# Improving a Minibinder Against a YolD-like Protein, One Variant at a Time

The target is a YolD-like protein from *Paenibacillus*, and the binder is an 88-residue minibinder.

Target sequence: MDNAHLDLIEQQAHQVSLNFRNRYRRPKPNLDQSDRDRIVDVLVESLGLHCTVHLRLYHEFEDCVVIGVIDKINPYTRLFLVDGEWFNIEDVIKATIET

Starting binder, the first current lead: NELKKEAEELLKELKEFVSKVFKYNPLAEDFQPIFKTVEELIEENAEEAIEALKSLRKLVKKLKKFYRSANGEFYFRSGKKERKRKIQ

The two are predicted to dock like this:
Amino acid sequence: MDNAHLDLIEQQAHQVSLNFRNRYRRPKPNLDQSDRDRIVDVLVESLGLHCTVHLRLYHEFEDCVVIGVIDKINPYTRLFLVDGEWFNIEDVIKATIET
Amino acid sequence: NELKKEAEELLKELKEFVSKVFKYNPLAEDFQPIFKTVEELIEENAEEAIEALKSLRKLVKKLKKFYRSANGEFYFRSGKKERKRKIQ
Repeated sequence: MDNAHLDLIEQQAHQVSLNFRNRYRRPKPNLDQSDRDRIVDVLVESLGLHCTVHLRLYHEFEDCVVIGVIDKINPYTRLFLVDGEWFNIEDVIKATIET
Repeated sequence: NELKKEAEELLKELKEFVSKVFKYNPLAEDFQPIFKTVEELIEENAEEAIEALKSLRKLVKKLKKFYRSANGEFYFRSGKKERKRKIQ
């Protein structure tokens, strides 16, 4: 039994994954302070009024949308809680209140 | 033997799957070195080649999922919250 072929296959598969990442990775948007302030205002409003929000989060390969009510905000860790899951405030690129 | 025939059929199926998934994309060419190395492994150890082919098919499915996501919206759903992830 020779593991050299399996090792090479693994290296080649890793390279394919890297090529995919380099080709399809999306850059993180640069938000100005006005945009960041608006996002925080929406998160705080949901926390206080228990209104549902639609949040678009940055991810390098996929559109991530979180829909729900903000249950907690931790200002020290910069995380917020929706339905048992913590998310990073810095990843939010758009926030709207559901009408 | 029977394992070698099985491995060769799995490789053929994987080549067709990659071609179908990435036919308009240079990623299809990135798989060519893998196919060559798998052909060599089949001649050396068909059983290990079968396991490698199953693992490679999982990789192609994963890349297909993210490849389609890069071209469209998708949602991820978990419990009461909706995390949009649309994959096909």

Structures and binding outcomes here are all computed from models; no experiment has tested them.

## 1. Positions 27, 74 and 76

State whether replacing leucine 27 to threonine, phenylalanine 74 to leucine and phenylalanine 76 to isoleucine together is favourable or unfavourable for binding.

Favourable, by prediction, and the variant becomes the current lead. At the start of the binder's helix 2, Leu27 packs on the target's Phe20, while Thr27 makes only light contact there. On strand 1, Leu74 loses Phe74's packing on Glu62, and Ile76 just grazes Phe61. The pose shifts, and the binder's unchanged Asp30 gains a salt bridge with the target's Arg23. That pairing of opposite charges may help, but the three replacements can't be separated.

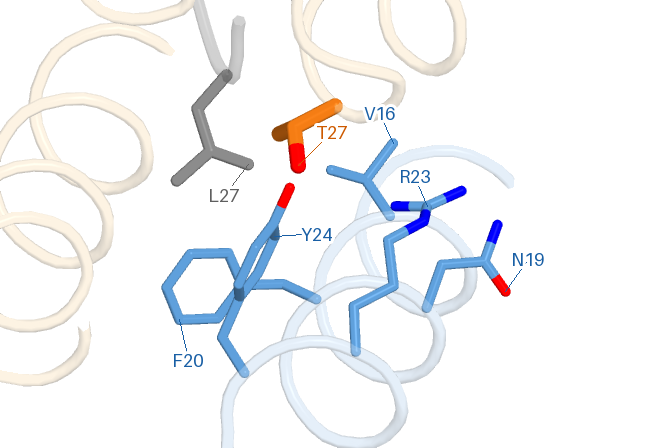
Close-up of leucine 27 to threonine, with the old side chain gray, the new one orange and target residues Val16, Asn19, Phe20, Arg23 and Tyr24 blue. The close-ups each come from a single predicted structure, whose polar contacts are dashed; some don't hold up in repeat predictions, and the text doesn't count them.

## 2. Position 67

Replacing tyrosine 67 to phenylalanine would impair recognition of the target. True?

Not true; recognition is predicted to hold steady, and the current lead stays. Tyr67, on helix 3, packs on the target's Phe20. Phe67 does the same and adds Tyr24. The lost hydroxyl had no modelled hydrogen bond to the target, which may be why its removal costs so little.

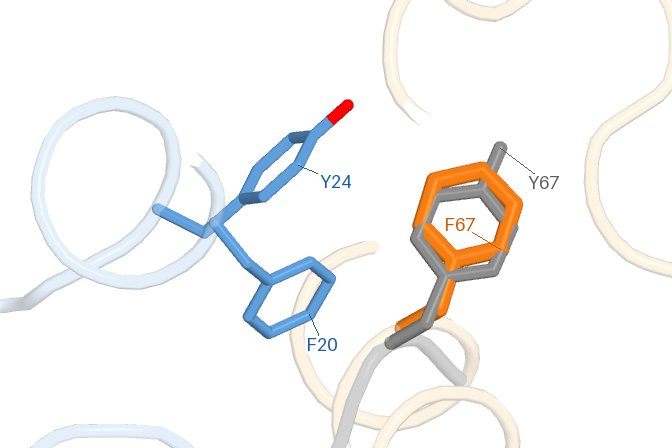
Close-up of tyrosine 67 to phenylalanine, with the target's Phe20 and Tyr24.

## 3. Positions 30, 37 and 63

Does replacing aspartate 30 to valine, threonine 37 to tyrosine and leucine 63 to isoleucine render the binder less effective at binding the target?

Yes, much less effective, according to the model, so the current lead stays. On helix 2, Asp30 bonds to the target's Asn19 and Arg23, and Thr37 packs among His5, Leu8 and Ile9 while hydrogen bonding to Gln12. On helix 3, Leu63 packs on Phe20. The variant has no reliable modelled pose, so its new contacts can't be read. Valine has no charge to offer Arg23, a plausible part of the loss.

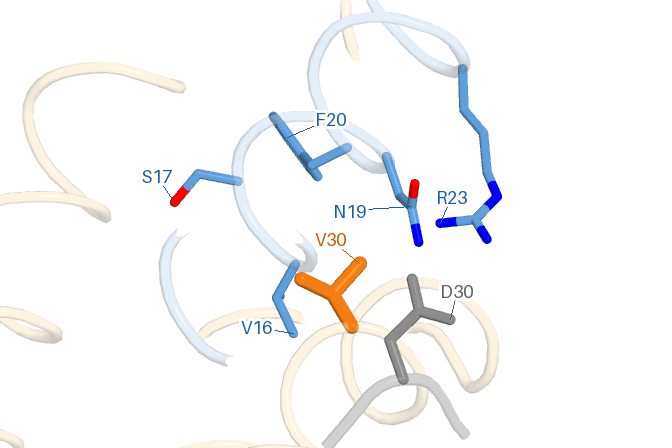
Close-up of aspartate 30 to valine, with the target's Val16, Ser17, Asn19, Phe20 and Arg23.

## 4. Positions 44, 66, 73 and 80

State whether replacing glutamate 44 to leucine, phenylalanine 66 to leucine, glutamate 73 to valine and lysine 80 to glutamate is favourable or unfavourable for binding.

Neither; the prediction is about neutral, and the current lead stays. On helix 2, Leu44 packs on the target's His5, where Glu44 hydrogen bonds to it. On helix 3, Leu66 keeps Phe66's contact with Phe20 but loses Phe61. On the strands, Val73 only grazes Asp63, and position 80 has no steady contact either way. Small gains and losses may cancel, though the group hides what each replacement does.

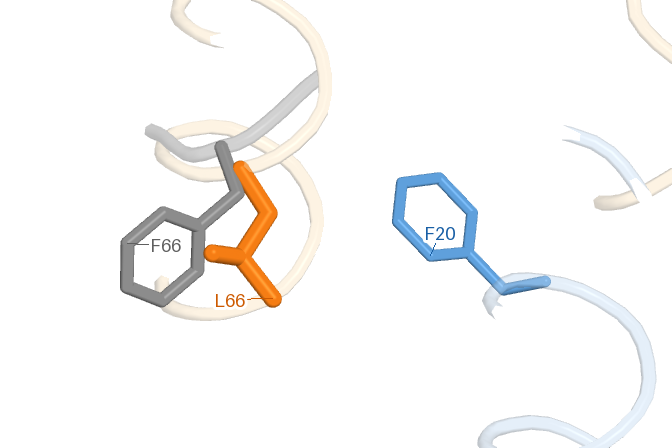
Close-up of phenylalanine 66 to leucine, with the target's Phe20.

## 5. Positions 26, 30 and 34

Replacing proline 26 to alanine, aspartate 30 to serine and isoleucine 34 to histidine would impair recognition of the target. True?

True; recognition is predicted to be badly impaired, and the current lead stays. All three sit on helix 2: Pro26 packs on the target's Arg23, Asp30 forms a salt bridge with that same arginine, and Ile34 packs on Gln12 and Ala13. Again the model settles on no trustworthy pose. Serine's lack of charge may matter at position 30, but the blame can't be divided.

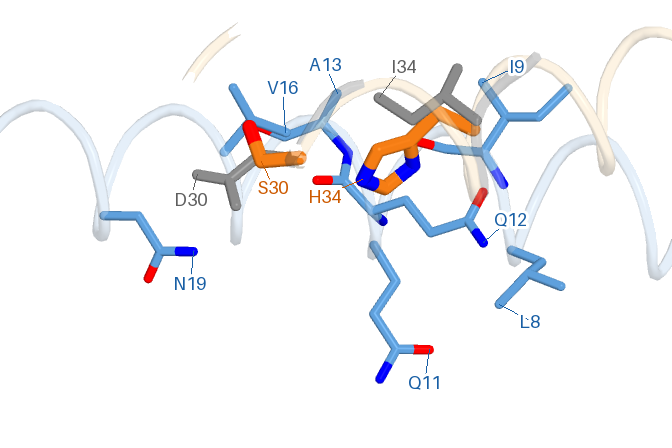
Close-up of isoleucine 34 to histidine and aspartate 30 to serine, with the target's Leu8, Ile9, Gln11, Gln12, Ala13, Val16 and Asn19.

## 6. Positions 48, 73, 78 and 81

Does replacing glutamate 48 to lysine, glutamate 73 to valine, serine 78 to asparagine and lysine 81 to arginine render the binder less effective at binding the target?

No, more effective, the model predicts, and this variant becomes the current lead. On helix 3, Lys48 packs on the target's Leu6, giving up Glu48's hydrogen bond to Asn3. Val73 packs on Asp63, and in the loop between the strands the backbone of Asn78 hydrogen bonds to Asp83. On strand 2, Arg81 forms a salt bridge with Glu85, an attraction that may contribute. Unchanged Leu74 also settles onto Glu62 and Cys64. The credit belongs to the group.

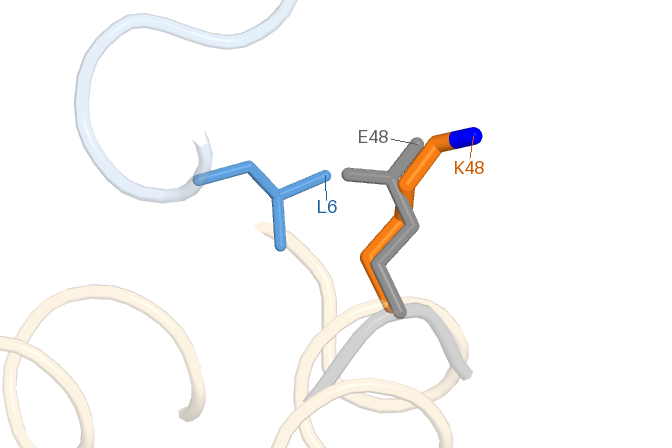
Close-up of glutamate 48 to lysine, with the target's Leu6.

## 7. Positions 41, 44, 52 and 81

State whether replacing leucine 41 to lysine, glutamate 44 to aspartate, alanine 52 to leucine and arginine 81 to lysine is favourable or unfavourable for binding.

Unfavourable, by prediction, and the current lead stays. On helix 2, Leu41 packs on the target's His5 and Leu6, and Glu44 hydrogen bonds to Asn3 and His5; their replacements hold no steady contact. On helix 3, Leu52 gains packing on Ile9. Lys81 only brushes Glu85, without Arg81's salt bridge. Charged lysine may suit the spot beside Leu6 poorly, but no single replacement is isolated.

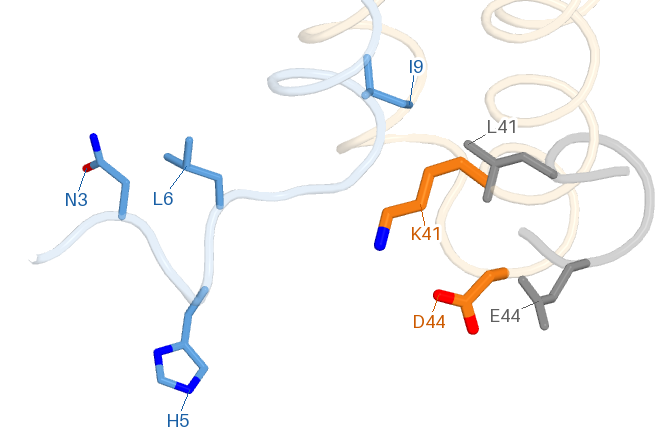
Close-up of leucine 41 to lysine and glutamate 44 to aspartate, with the target's Asn3, His5, Leu6 and Ile9.

## 8. Position 66

Replacing phenylalanine 66 to leucine would impair recognition of the target. True?

Not true; recognition is predicted to improve, and the variant becomes the current lead. On helix 3, Phe66 packs on the target's Phe20, while Leu66 packs on both Phe20 and Phe61. Neighbouring Ser69 also comes to rest on Glu62. The smaller side chain may simply fit better here. This replacement stands alone, so the gain is its own, at least in this version of the binder.

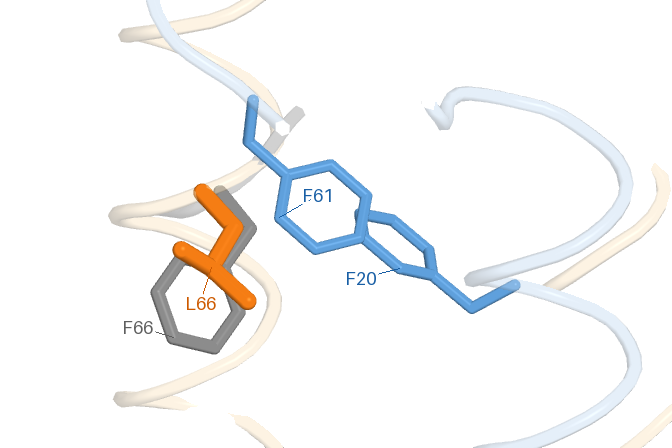
Close-up of phenylalanine 66 to leucine, with the target's Phe20 and Phe61.

## 9. Positions 25, 31, 34 and 67

Does replacing asparagine 25 to aspartate, phenylalanine 31 to methionine, isoleucine 34 to valine and tyrosine 67 to phenylalanine render the binder less effective at binding the target?

No, it is expected to be more effective, and it becomes the current lead. In the loop before helix 2, Asp25 keeps Asn25's hydrogen bond to the target's Tyr24 and adds a salt bridge with Arg23. On helix 2, Met31 still packs on Val16, and the smaller Val34 keeps Gln12 but releases Ala13. On helix 3, Phe67 holds Phe20 and Tyr24 as Tyr67 does. The new charge pair is a likely contributor, though not an isolated one.

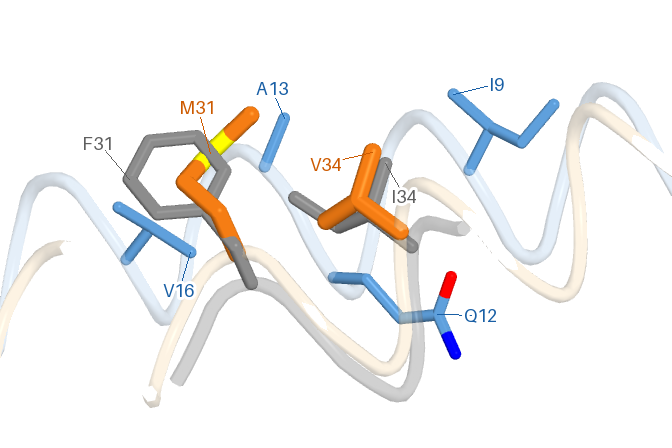
Close-up of isoleucine 34 to valine and phenylalanine 31 to methionine, with the target's Ile9, Gln12, Ala13 and Val16.

## 10. Position 41

State whether replacing leucine 41 to methionine is favourable or unfavourable for binding.

Neither; it looks neutral in the model, and the current lead stays. Leu41, on helix 2, packs on the target's His5 and Ile9. Met41 keeps His5 and trades Ile9 for Leu6. Both side chains are hydrophobic and similar in size, which probably explains the even result.

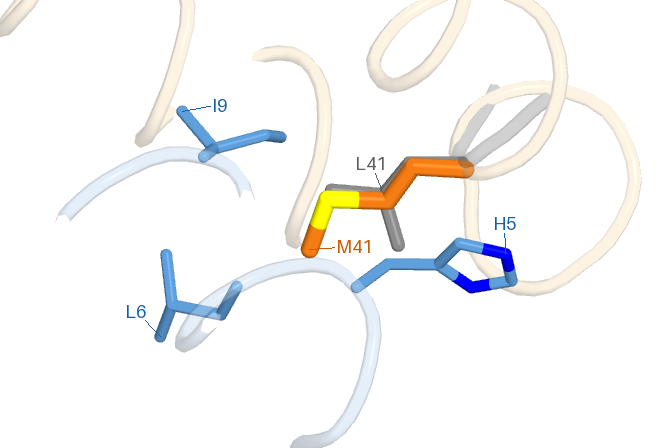
Close-up of leucine 41 to methionine, with the target's His5, Leu6 and Ile9.

## 11. Positions 33, 40, 56 and 76

Replacing proline 33 to glycine, glutamate 40 to lysine, leucine 56 to arginine and isoleucine 76 to arginine would impair recognition of the target. True?

True; the predicted loss is large, and the current lead stays. On helix 2, Pro33 grazes the target's Gln12 and Glu40 hydrogen bonds to His5. On helix 3, Leu56 packs on Ile9. On strand 1, Ile76 packs on Cys64, Val66 and Phe87. No dependable pose emerges for the variant. Placing charged arginines against such hydrophobic neighbours is a probable problem, shared among four replacements.

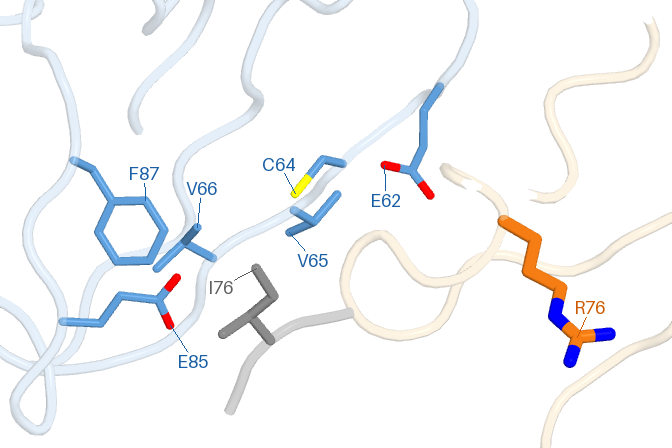
Close-up of isoleucine 76 to arginine, with the target's Glu62, Cys64, Val65, Val66, Glu85 and Phe87.

## 12. Position 55

Does replacing serine 55 to lysine render the binder less effective at binding the target?

No; it is predicted to be equally effective, and the current lead stays. Position 55 is on helix 3, and neither serine nor lysine holds a steady contact with the target. With nothing to gain or lose there, a flat result is unsurprising.

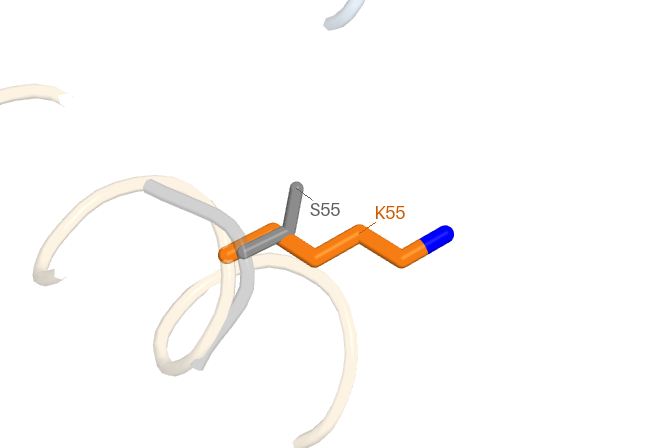
Close-up of serine 55 to lysine, where no target residue is close enough to be drawn.

## 13. Positions 34, 73, 74 and 78

State whether replacing valine 34 to phenylalanine, valine 73 to histidine, leucine 74 to arginine and asparagine 78 to valine is favourable or unfavourable for binding.

Strongly unfavourable, by prediction, so the current lead stays. On helix 2, Phe34 actually packs on more of the target: Ile9, Gln12, Ala13 and Val16. On strand 1, His73 loses Asp63, and Arg74 loses its packing on Glu62 and Cys64 along with its backbone pairing. Val78 pairs with Val65 instead of Asp83. The lost strand contacts may outweigh the extra helix packing.

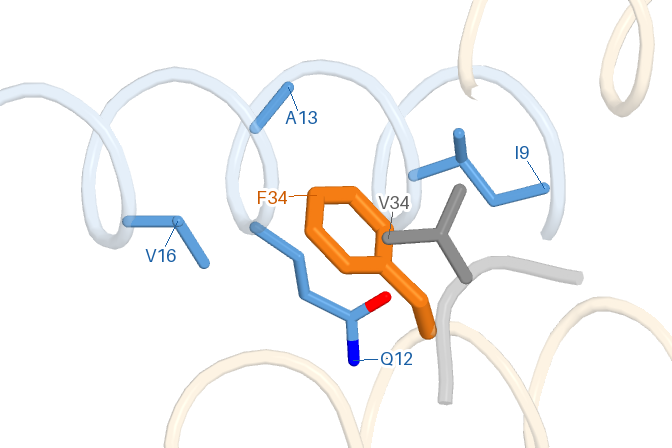
Close-up of valine 34 to phenylalanine, with the target's Ile9, Gln12, Ala13 and Val16.

## 14. Positions 34, 73, 76 and 83

Replacing valine 34 to isoleucine, valine 73 to glutamate, isoleucine 76 to arginine and arginine 83 to methionine would impair recognition of the target. True?

True; the model predicts severe impairment, and the current lead stays. Ile34 gains the target's Ala13, but the strands suffer. Glu73 loses Asp63, Arg76 loses every contact Ile76 has, and Met83 loses Arg83's salt bridge with Glu62. Uncharged methionine cannot replace that charge pair, one likely cost among several.

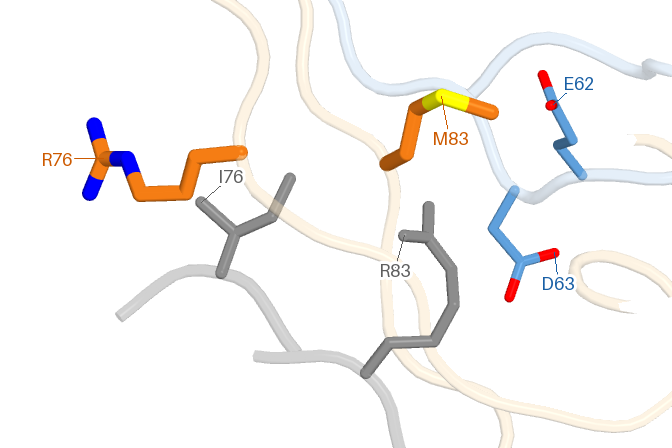
Close-up of isoleucine 76 to arginine and arginine 83 to methionine, with the target's Glu62 and Asp63.

## 15. Positions 25, 67, 78 and 83

Does replacing asparate 25 to asparagine, phenylalanine 67 to tryptophan, asparagine 78 to glutamate and arginine 83 to lysine render the binder less effective at binding the target?

Yes, far less effective, the model predicts, and the current lead stays. Asn25 keeps the target's Tyr24 but not the salt bridge with Arg23. Trp67 still packs on Phe20 and Tyr24. Glu78 loses the backbone hydrogen bond to Asp83, and Lys83 brushes Val65 rather than pairing with Glu62. Losing two salt bridges probably hurts, though their shares are unknown.

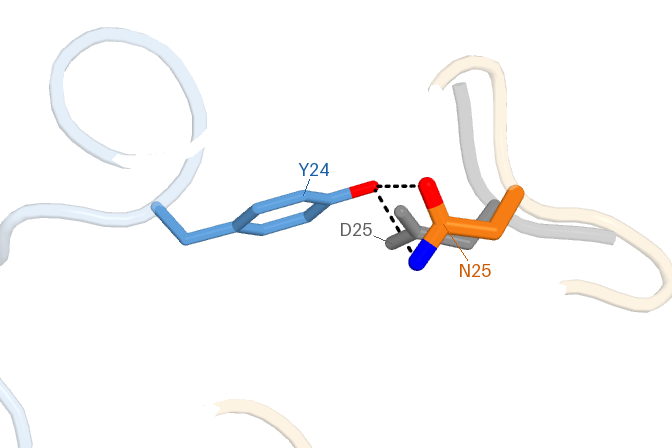
Close-up of aspartate 25 to asparagine, with the target's Tyr24.

## 16. Positions 30, 67, 69 and 74

State whether replacing aspartate 30 to valine, phenylalanine 67 to methionine, serine 69 to asparagine and leucine 74 to arginine is favourable or unfavourable for binding.

Unfavourable, by prediction, and the current lead stays. Val30 still packs on the target's Val16 but loses Asn19 and Arg23. Met67 keeps Phe20 and Tyr24. Asn69 gains a hydrogen bond to Glu62, and Arg74 a salt bridge with it, while giving up Cys64. The uncharged valine facing Arg23 may outweigh these gains, but the group leaves that open.

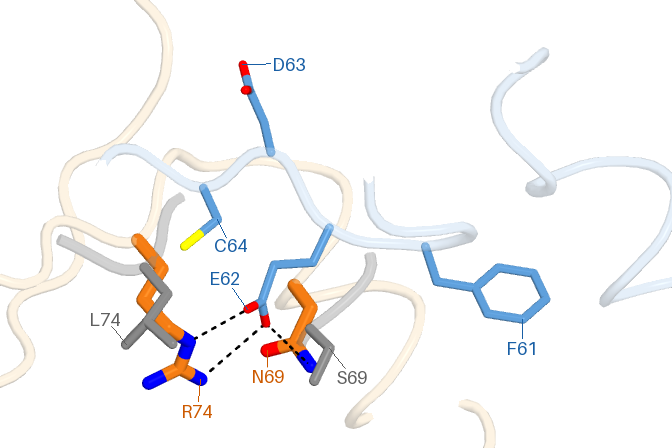
Close-up of leucine 74 to arginine and serine 69 to asparagine, with the target's Phe61, Glu62, Asp63 and Cys64.

## 17. Position 52

Replacing alanine 52 to arginine would impair recognition of the target. True?

True; a large loss is predicted from this one replacement, and the current lead stays. Ala52, on helix 3, lightly touches the target's Leu6 and Ile9. Arg52 hydrogen bonds to His5 and packs on His5 and Ile9, which looks like a gain. Elsewhere, however, Pro26 leaves Arg23, and Asp30 and Met31 leave Val16. Arginine's bulk may disturb the fit, but the contacts don't fully explain so large a drop.

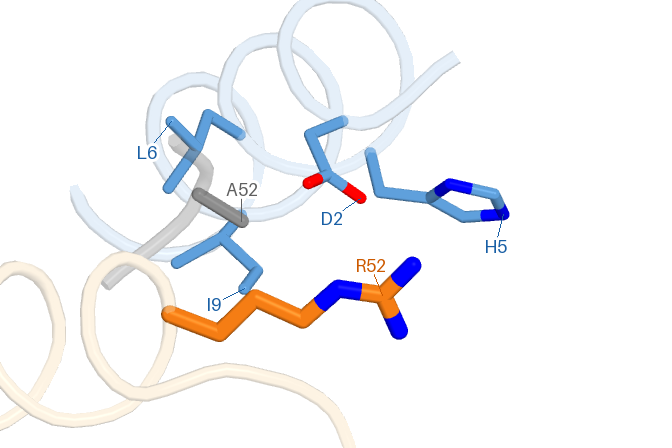
Close-up of alanine 52 to arginine, with the target's Asp2, His5, Leu6 and Ile9.

## 18. Positions 66, 67, 75 and 77

Does replacing leucine 66 to phenylalanine, phenylalanine 67 to leucine, tyrosine 75 to serine and arginine 77 to leucine render the binder less effective at binding the target?

Yes, far less effective by prediction, and the current lead stays. On helix 3, Phe66 and Leu67 keep the contacts of the residues they replace. On strand 1, Ser75 swaps the target's Val65 for Asp63, and Leu77 loses both its packing on Ile67 and the salt bridge with Glu98. Leucine cannot restore that charge pair, a likely part of the damage.

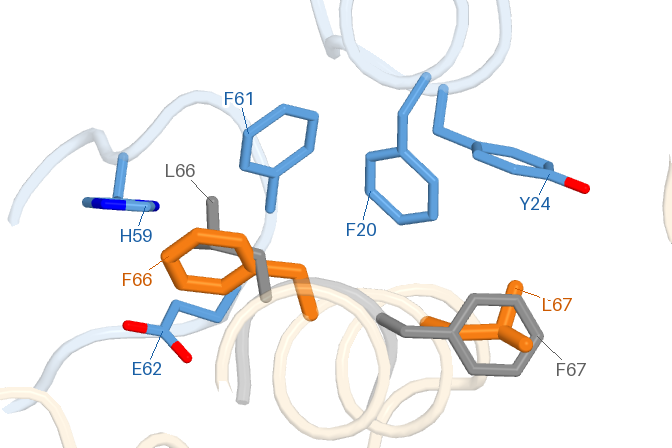
Close-up of leucine 66 to phenylalanine and phenylalanine 67 to leucine, with the target's Phe20, Tyr24, His59, Phe61 and Glu62.

## 19. Positions 30, 34 and 37

State whether replacing aspartate 30 to lysine, valine 34 to asparagine and threonine 37 to alanine is favourable or unfavourable for binding.

Strongly unfavourable, by prediction, and the current lead stays. These helix 2 residues meet the target at Arg23, Gln12 and the His5, Leu8 and Ile9 cluster. The variant yields no pose worth interpreting. Lysine would bring positive charge towards Arg23, a likely source of repulsion, but the three effects remain tangled.

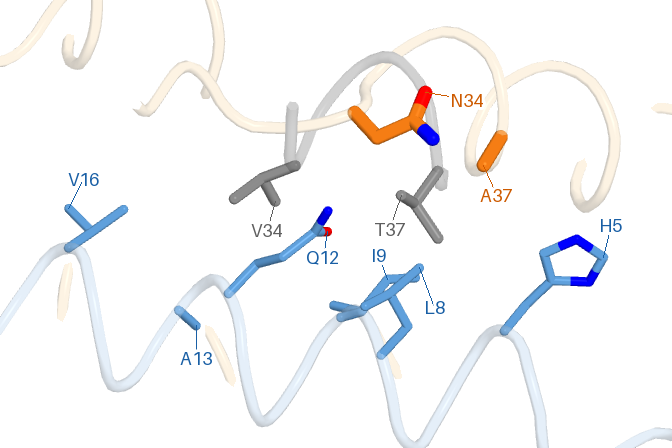
Close-up of threonine 37 to alanine and valine 34 to asparagine, with the target's His5, Leu8, Ile9, Gln12, Ala13 and Val16.

## The overall best

The variant from section 9 remains the lead, and it is predicted to bind far better than the starting design.

Final binder: NELKKEAEELLKELKEFVSKVFKYDPTAEDMQPVFKTVEELIEENAEKAIEALKSLRKLVKKLKKLFRSANGVLYIRNGKRERKRKIQ

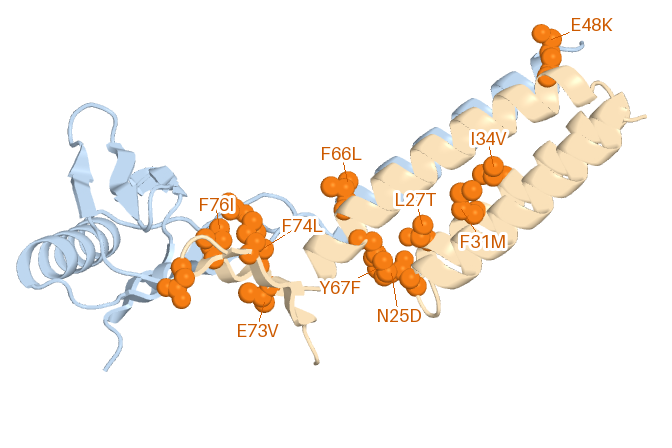
The whole final complex, with the target pale blue, the binder pale orange and the side chains that differ from the start shown as orange spheres.

## What this target wants from a binder

Near the target's Arg23, the predictions favour acids on the binder. Asp30 is the steadiest case: valine, serine and lysine all appear only in losing variants, though always with other replacements. Asp25 looks useful on similar, unisolated evidence.

Along helix 2, position 34 seems to want a modest aliphatic side chain, and position 41 accepts leucine or methionine. Thr37 is best left alone, since tyrosine and alanine both arrive in failing groups.

On helix 3, Leu66 is the clearest lesson, improving the prediction by itself. Position 67 takes tyrosine or phenylalanine equally well. Position 52 should stay small: arginine alone is very costly there. Position 55 seems free to vary.

On the strands, the predictions favour valine at 73, leucine at 74 and isoleucine at 76, the last against Cys64, Val66 and Phe87. Arginine at 76 is worth avoiding, as both groups containing it fall far. Arginines at 77, 81 and 83 match the target's Glu98, Glu85 and Glu62, and every group that removes one does worse, though none tests an arginine alone.

More contacts do not guarantee a better prediction. What counts is whether a new side chain fits without disturbing its neighbours.